Scientist: The target is a lysozyme from Gammaproteobacteria, and the site is a surface of helices and neighbouring loops.

The target sequence is: MRNIDTLIIHCSATPPNMDIGVTQIRDWHVNGNGWSDVGYHYVIRRNGSVEQGRPVERSGAHARGHNAASIAACLVGGVDGNQHPVSNFTKAQWSSLSALVDEILQDHGPLRVIGHRDVDPGKSCPCFDVGAWHGQA

The starting nanobody is: QVQLQESGGGLVQPGGSLRLSCAASGDIRKFMMLGWYRQSPGKQRELVATIFTGGGTFHVYSVKGRFTISRENAKNAWYLQMNSLKPEDTGVYYCHAARYGYDSSWGQGTQVTVSS

A model of the two together, with the target as the first chain:
């Protein structure tokens, strides 16, 4: 198992009525970017379903310079109908994110739980303050 | 960046059909998502349909079975075939292309009016 020290939360930057999952995101990454697989390890659909992406034992492709030591989870959503960043995740997604984070921390021990924007200045992804969210829970 | 121009809007009776076209000034294969949005009177702009790089499509529930998105890479264009039109489909339709997250381009919009 690669050494993992960080869990990085992303969003798909898609509007709330675009009910997609790992299949569509894999299409973007494989057919659009030419990657070998989807870049995220987990995808959380609008209905809260948690779908597995790339196997956790493999490095993701989601944050340049941070892939080797991180797990990535992606919330579907994060923009409004005008493509402006917004925290618009559903109650089911928040519940599933919380449960997924707890499971990952149980499986891998303490990890730094942060958002994409915490390691990439200029990004809005995942459109909320992950550290504040996780510390409050 | 890439400029987008819609065409094919107009006035149509309920039950009728229209075909919207979006022409891009550059190579559409670089975009992850090509889409159509609409803004109905008194509402916010909302997604109608998206076609992805690999050819997969997504249509919102209210248009599923009636509208079909398609793309033509050789012409740098994508389309929305709208059948069985209803008055609630009335609005300004915008084409949209996105590479990643917030890196996107919009068309100017074309009016679609469905009324007797």
């Amino acid at each position: 198992m690669r050494n993992i020290d960080t869990l990085i939360i992303h969003c798909s930057a898609t509007p709330p009525n675009m009910d997609i999952g790992v299949t569509q995101i894999r299409d973007w990454h494989v057919n659009g970017n030419g990657w070998s697989d989807v870049g995220y390890h987990y995808v959380i659909r609008r209905n809260g379903s948690v779908e597995q992406g790339r196997p956790v034992e493999r490095s993701g492709a989601h944050a340049r310079g941070h892939n080797a030591a991180s797990i990535a989870a992606c919330l579907v959503g994060g923009v409004d109908g005008n493509q402006h960043p917004v925290s618009n995740f559903t109650k089911a997604q928040w519940s599933s994110l919380s449960a997924l984070v707890d499971e990952i921390l149980q499986d891998h021990g303490p990890l730094r739980v942060i958002g994409h924007r915490d390691v990439d200045p200029g990004k809005s992804c995942p459109c909320f303050d992950v550290g504040a969210w996780h510390g409050q829970a | 960046q890439v400029q987008l121009q819609e065409s094919g809007g107009g006035l149509v009776q309920p039950g009728g059909s229209l075909r919207l076209s979006c022409a891009a000034s550059g190579d559409i294969r670089k975009f992850m998502m090509l889409g159509w949005y609409r803004q109905s009177p008194g509402k916010q702009r909302e997604l109608v349909a998206t076609i992805f790089t690999g050819g997969g499509t997504f249509h919102v529930y209210s248009v599923k079975g009636r509208f079909t998105i398609s793309r033509e890479n050789a012409k740098n264009a994508w389309y929305l075939q709208m059948n069985s039109l209803k008055p609630e489909d009335t609005g300004v339709y915008y084409c949209h292309a996105a590479r990643y997250g917030y890196d996107s381009s919009w068309g100017q919009g074309t009016q679609v009016t469905v009324s007797s």

What kind of evidence do we have?

Colleague: Every structure and outcome here is computed, and none is measured. Numbering runs sequentially along each chain, without an antibody scheme. Each trial is compared with the parent sequence, the best design so far.

Scientist: What does G54K+F58Y, in CDR2, do to the nanobody?

Colleague: It scores far below the starting sequence. Originally, the binder's G54 makes a backbone hydrogen bond to target D27, and its F58 rests against target N17, M18 and D19. The variant cannot be placed reliably. Lysine may crowd a spot that suits glycine, but this trial cannot separate the changes.

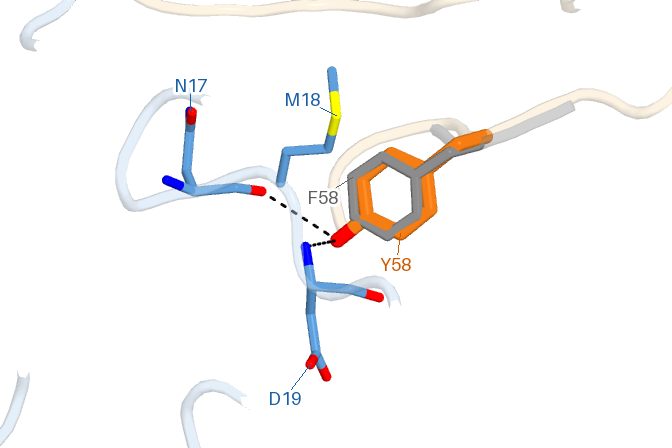
F58Y is shown with the old side chain gray, the new one orange, and target N17, M18 and D19 blue. Dashes in these pictures mark polar contacts in a single prediction; the text counts only contacts that most of the models share.

Scientist: What about F52Y+H96Y, in CDR2 and CDR3?

Colleague: The pair is predicted to be very harmful. In the parent sequence, F52 lies against target Q24, and H96 against target Q83. Both replacements need more room, but with no dependable model of the complex, the cause stays open.

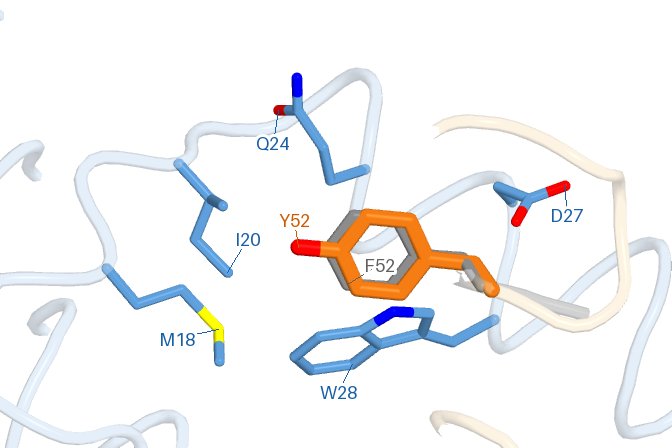
F52Y is overlaid on the earlier design's pose, beside target I20, Q24, D27 and W28.

Scientist: And Y100F+G101D, in CDR3?

Colleague: That is predicted to be neutral, so it is not kept. Either ring at binder position 100 only grazes the target. The new D101 forms a salt bridge with target K123, where glycine has no stable contact, yet the pair brings no net gain.

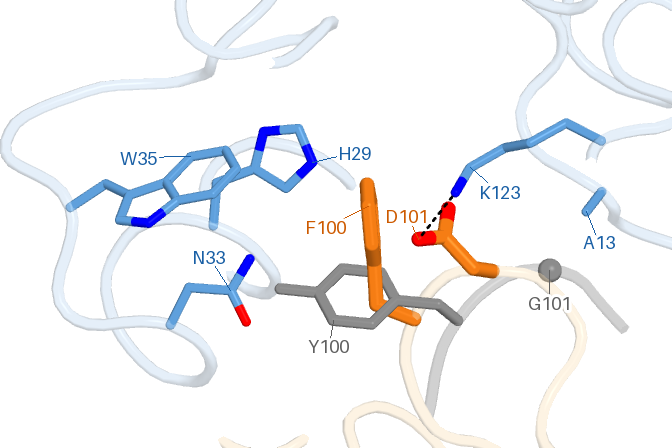
Y100F+G101D appears with target H29, N33 and K123.

Scientist: How does T53A+G56T fare, in CDR2?

Colleague: It scores above the parent sequence and replaces it. The smaller A53 keeps target N31 but lets go of target G32. Unlike glycine, T56 sits against target D27 and hydrogen-bonds to it through backbone and side chain, while binder F52 gains target I20 and D27. A hydroxyl suits a carboxylate, which may explain the gain, though neither change is tested alone.

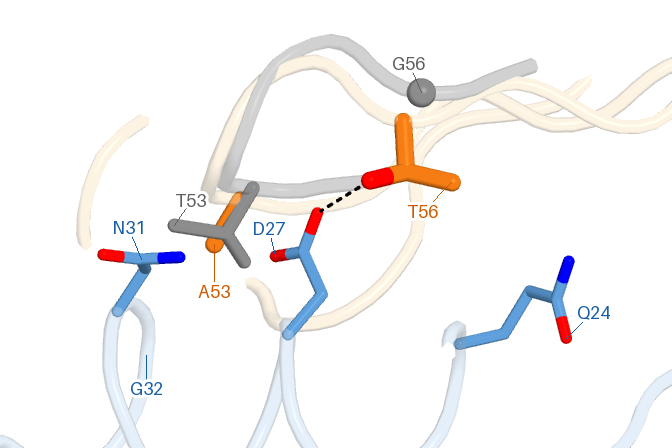
T53A+G56T is shown with target Q24, D27, N31 and G32.

Scientist: What happens with F58W alone?

Colleague: It gives a poorer predicted binder. Phenylalanine spans target N17 through I20, whereas tryptophan retains only N17 and M18. Binder F52 also loses target I20. The larger ring seems to fit this loop less well.

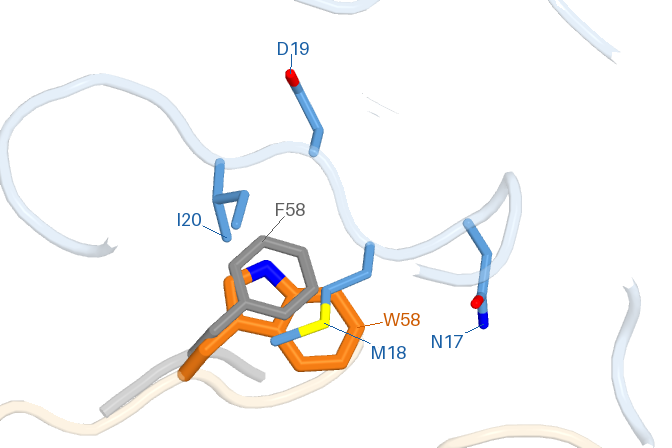
F58W is drawn beside target N17, M18, D19 and I20.

Scientist: And F52L+G101H?

Colleague: It scores level with the parent sequence, which stays. L52 keeps target Q24, D27 and W28 but loses I20. H101 settles against target S12 and A13, hydrogen-bonding to the S12 backbone. Elsewhere, binder M33 loses target M18, and binder T56 its backbone bond to target D27. Gains and losses may cancel.

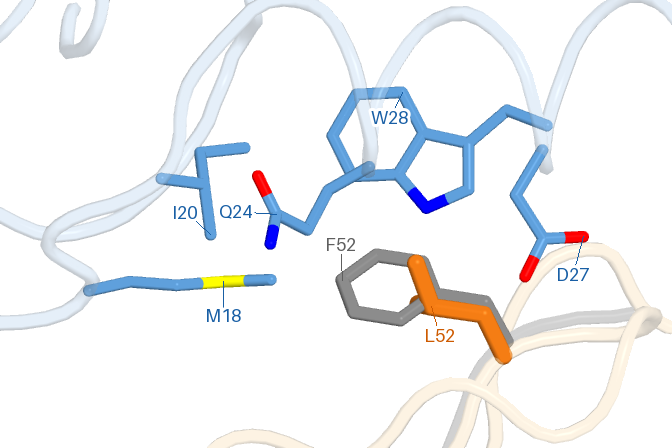
F52L appears among target I20, Q24, D27 and W28.

Scientist: What does G55Y+Y102R do, across CDR2 and CDR3?

Colleague: It is predicted to be deleterious. Binder position 55 only brushes target D27 either way. Y102 lies against target A13, V79 and P85, while arginine finds no lasting partner, and binder F52 loses target I20. A charge may suit that nonpolar patch poorly, but G55Y could also be responsible.

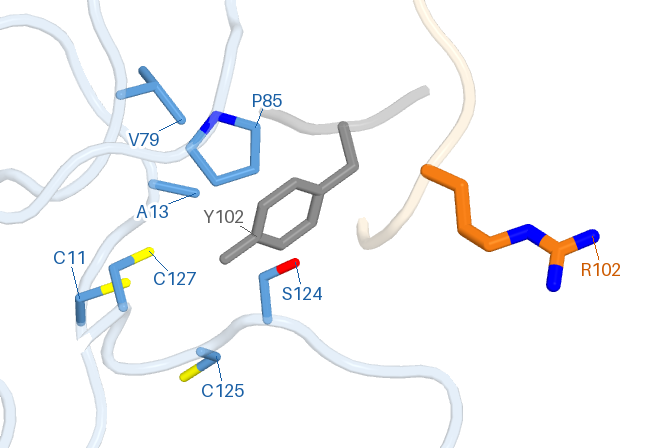
Y102R is shown with target A13, V79, P85 and C125.

Scientist: How about G54L+G55E?

Colleague: That scores far below the parent sequence. Both glycines sit by target D27, with G54 bonding through its backbone, and the variant has no trustworthy placement. Added bulk could distort the turn, or glutamate could repel the aspartate.

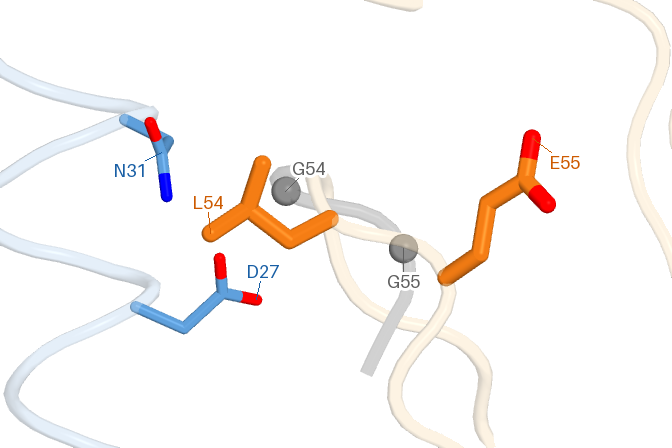
G54L+G55E is drawn near target D27 and N31.

Scientist: And G54R+Y102S?

Colleague: It is a much poorer predicted binder. The changes fall on G54, which bonds to target D27, and on the ring covering target A13, V79 and P85. The new contacts are too uncertain to read. Three different replacements of G54 now accompany large losses, suggesting that the turn needs glycine's small size or flexibility, although each comes with a second change.

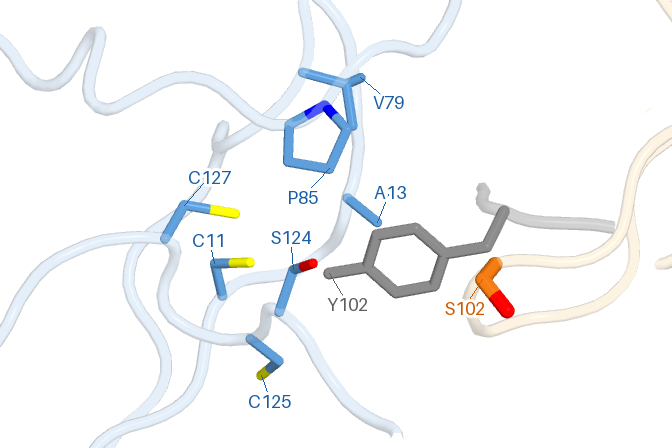
Y102S appears with target A13, V79, P85 and C125.

Scientist: What comes of S104D, in CDR3?

Colleague: It is predicted to be harmless, but is not adopted. Serine skims target Q83 and aspartate sits more fully against it, with no evident benefit.

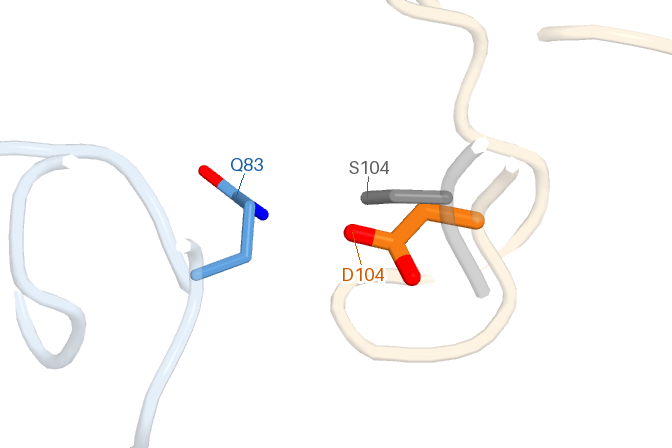
S104D is shown beside target Q83.

Scientist: What about M32G+F58Y, in CDR1 and CDR2?

Colleague: It scores far above the parent sequence, and both changes carry forward. Y58 still covers target M18, D19 and I20, and adds hydrogen bonds to the backbone of target N17 and D19. Binder position 32 goes from resting on target W28 to hardly reaching it.

Tyrosine's hydroxyl plausibly anchors the ring, though removing methionine may matter too. Since F58Y also appears in the first trial, the loss there more likely reflects G54K.

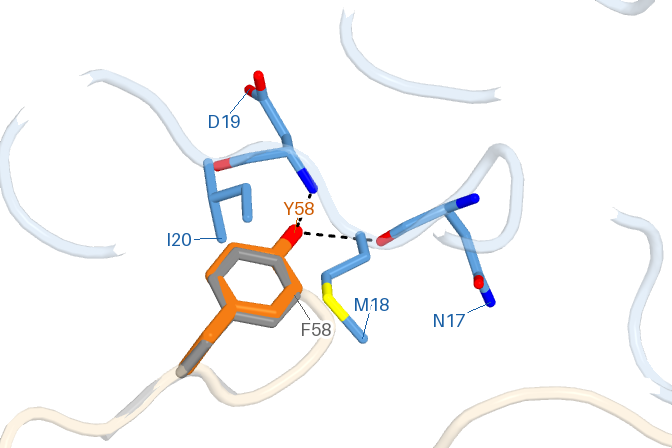
F58Y is drawn with target N17, M18, D19 and I20.

Scientist: And T57Q, in CDR2?

Colleague: The prediction is neutral, and the parent sequence stands. Threonine has only a glancing contact with target Q24, and glutamine has no consistent one, so this side chain seems to contribute little.

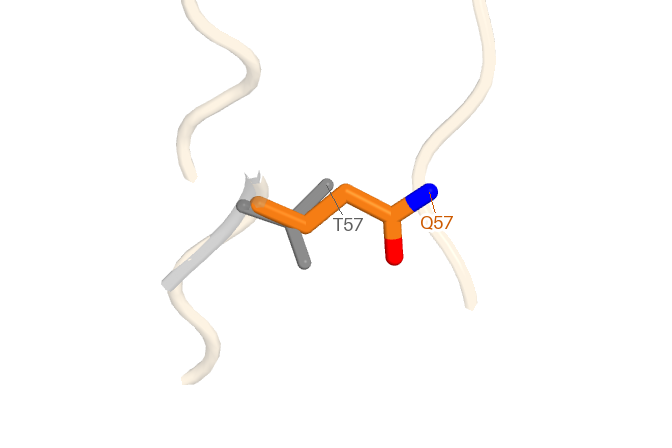
T57Q is shown with no target residue near enough to draw.

Scientist: How does T56L fare?

Colleague: It is predicted to be beneficial and joins the parent sequence. Threonine's hydrogen bonds to target D27 give way to leucine lying across target T23, Q24 and D27. Binder A53 gains a backbone bond to D27 as binder G55 loses one. Covering more of the helix apparently outweighs the hydroxyl, perhaps because the backbone can still satisfy the aspartate.

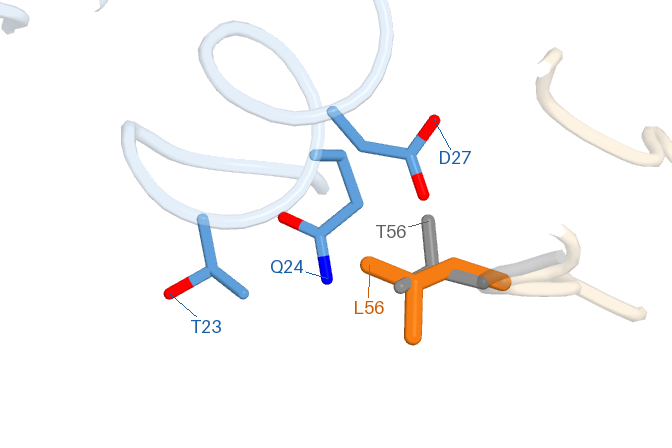
T56L appears beside target T23, Q24 and D27.

Scientist: What does R99W+Y102V do, in CDR3?

Colleague: It scores about the same and is left behind. Binder position 99 only grazes target W28 with either side chain. Valine gives up tyrosine's contacts with target A13, V79 and P85, so these look dispensable here, and their loss alone may not explain the earlier Y102 trials.

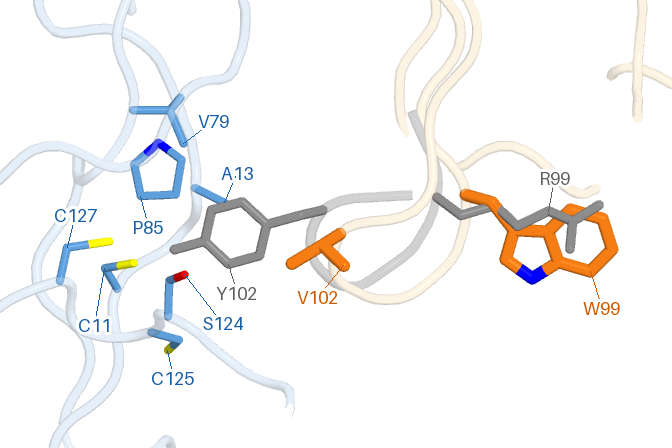
R99W+Y102V is shown with target A13, V79, P85 and C125.

Scientist: And R29K+F52L, in CDR1 and CDR2?

Colleague: Together they are predicted to be strongly deleterious. K29 loses arginine's faint contact with target G32, and L52 again loses target I20. Binder Y37, L47 and Y58 also lose their hold on target P15, N17 and I20, respectively. F52L is part of a neutral pair earlier, so the cause could be R29K, the altered parent sequence or the absence of G101H.

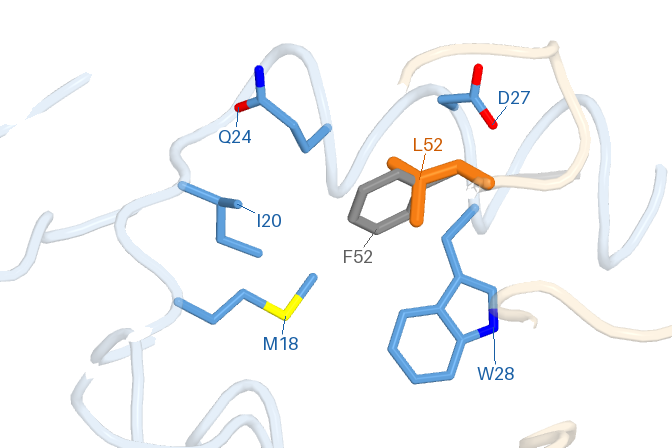
F52L is drawn among target I20, Q24, D27 and W28.

Scientist: What about A98K+Y100D, in CDR3?

Colleague: This is a better predicted binder and becomes the parent sequence. Alanine makes no stable contact, whereas K98 hydrogen-bonds to target Q83 and the backbone of target A13. D100 gives up tyrosine's contact with target W35 and just brushes target W28, while binder R99 gains a backbone bond to W28. Lysine's long reach and donor group may drive the gain, but the changes are not separated.

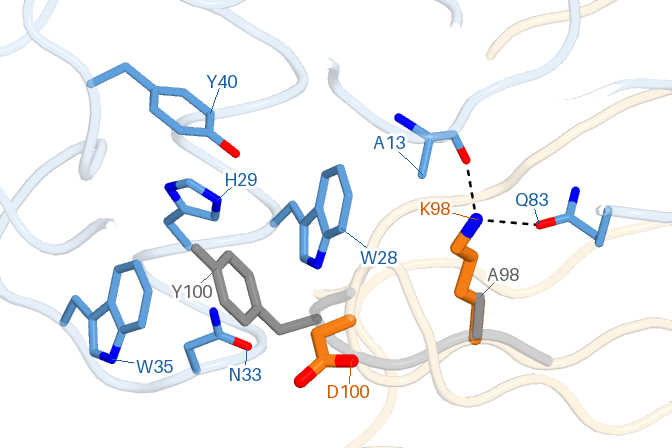
A98K+Y100D appears with target A13, W28, W35 and Q83.

Scientist: How does R29K+A53N do?

Colleague: It scores below the parent sequence. K29 loses light contacts with target N31 and G32. N53 touches both and bonds to the N31 backbone, but lacks alanine's backbone bond to target D27. That exchange may be unfavorable. R29K is also suspect, appearing in two losing pairs, though arginine's sparse contacts do not explain why.

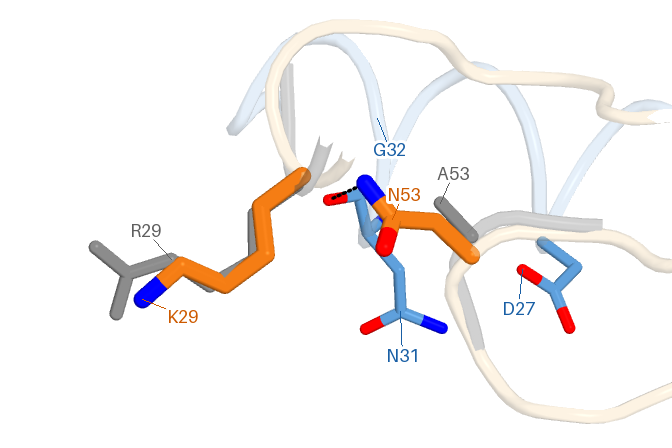
R29K+A53N is shown with target D27, N31 and G32.

Scientist: Which design is best overall?

Colleague: The one carrying M32G+T53A+G56L+F58Y+A98K+Y100D. It scores far above the start, and its interface is predicted with confidence.

Its sequence is: QVQLQESGGGLVQPGGSLRLSCAASGDIRKFGMLGWYRQSPGKQRELVATIFAGGLTYHVYSVKGRFTISRENAKNAWYLQMNSLKPEDTGVYYCHAKRDGYDSSWGQGTQVTVSS

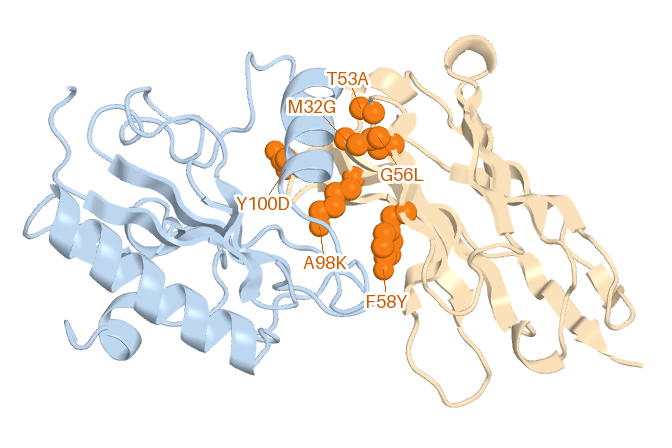
The whole final complex shows the target in pale blue, the binder in pale orange, and side chains that differ from the start as orange spheres.

Scientist: So what does this target want from a binder?

Colleague: The predictions favor a CDR2 that offers backbone hydrogen bonds to target D27, with a small alanine at 53, glycine at 54 and leucine at 56 against the helix. They favor phenylalanine at 52, reaching target I20, and tyrosine at 58, whose ring covers the target's N17 to I20 loop while its hydroxyl can bond to the backbone. In CDR3, they favor a long donor, K98, linking target A13 and Q83. Binder G32 and D100 arrive alongside Y58 and K98, so the individual contributions are uncertain.

Unchanged binder residues support the modelled interface too: M33, L47 and T50 surround the hydrophobic target M18, while the rings of Y37, H96 and W106 meet the target's G81 to Q83 loop.

The predictions argue against tryptophan at binder position 58 and large side chains at 54 and, less clearly, against replacing G55 or R29. Extra contacts at binder positions 101 and 104, even a salt bridge, bring no predicted gain in these trials.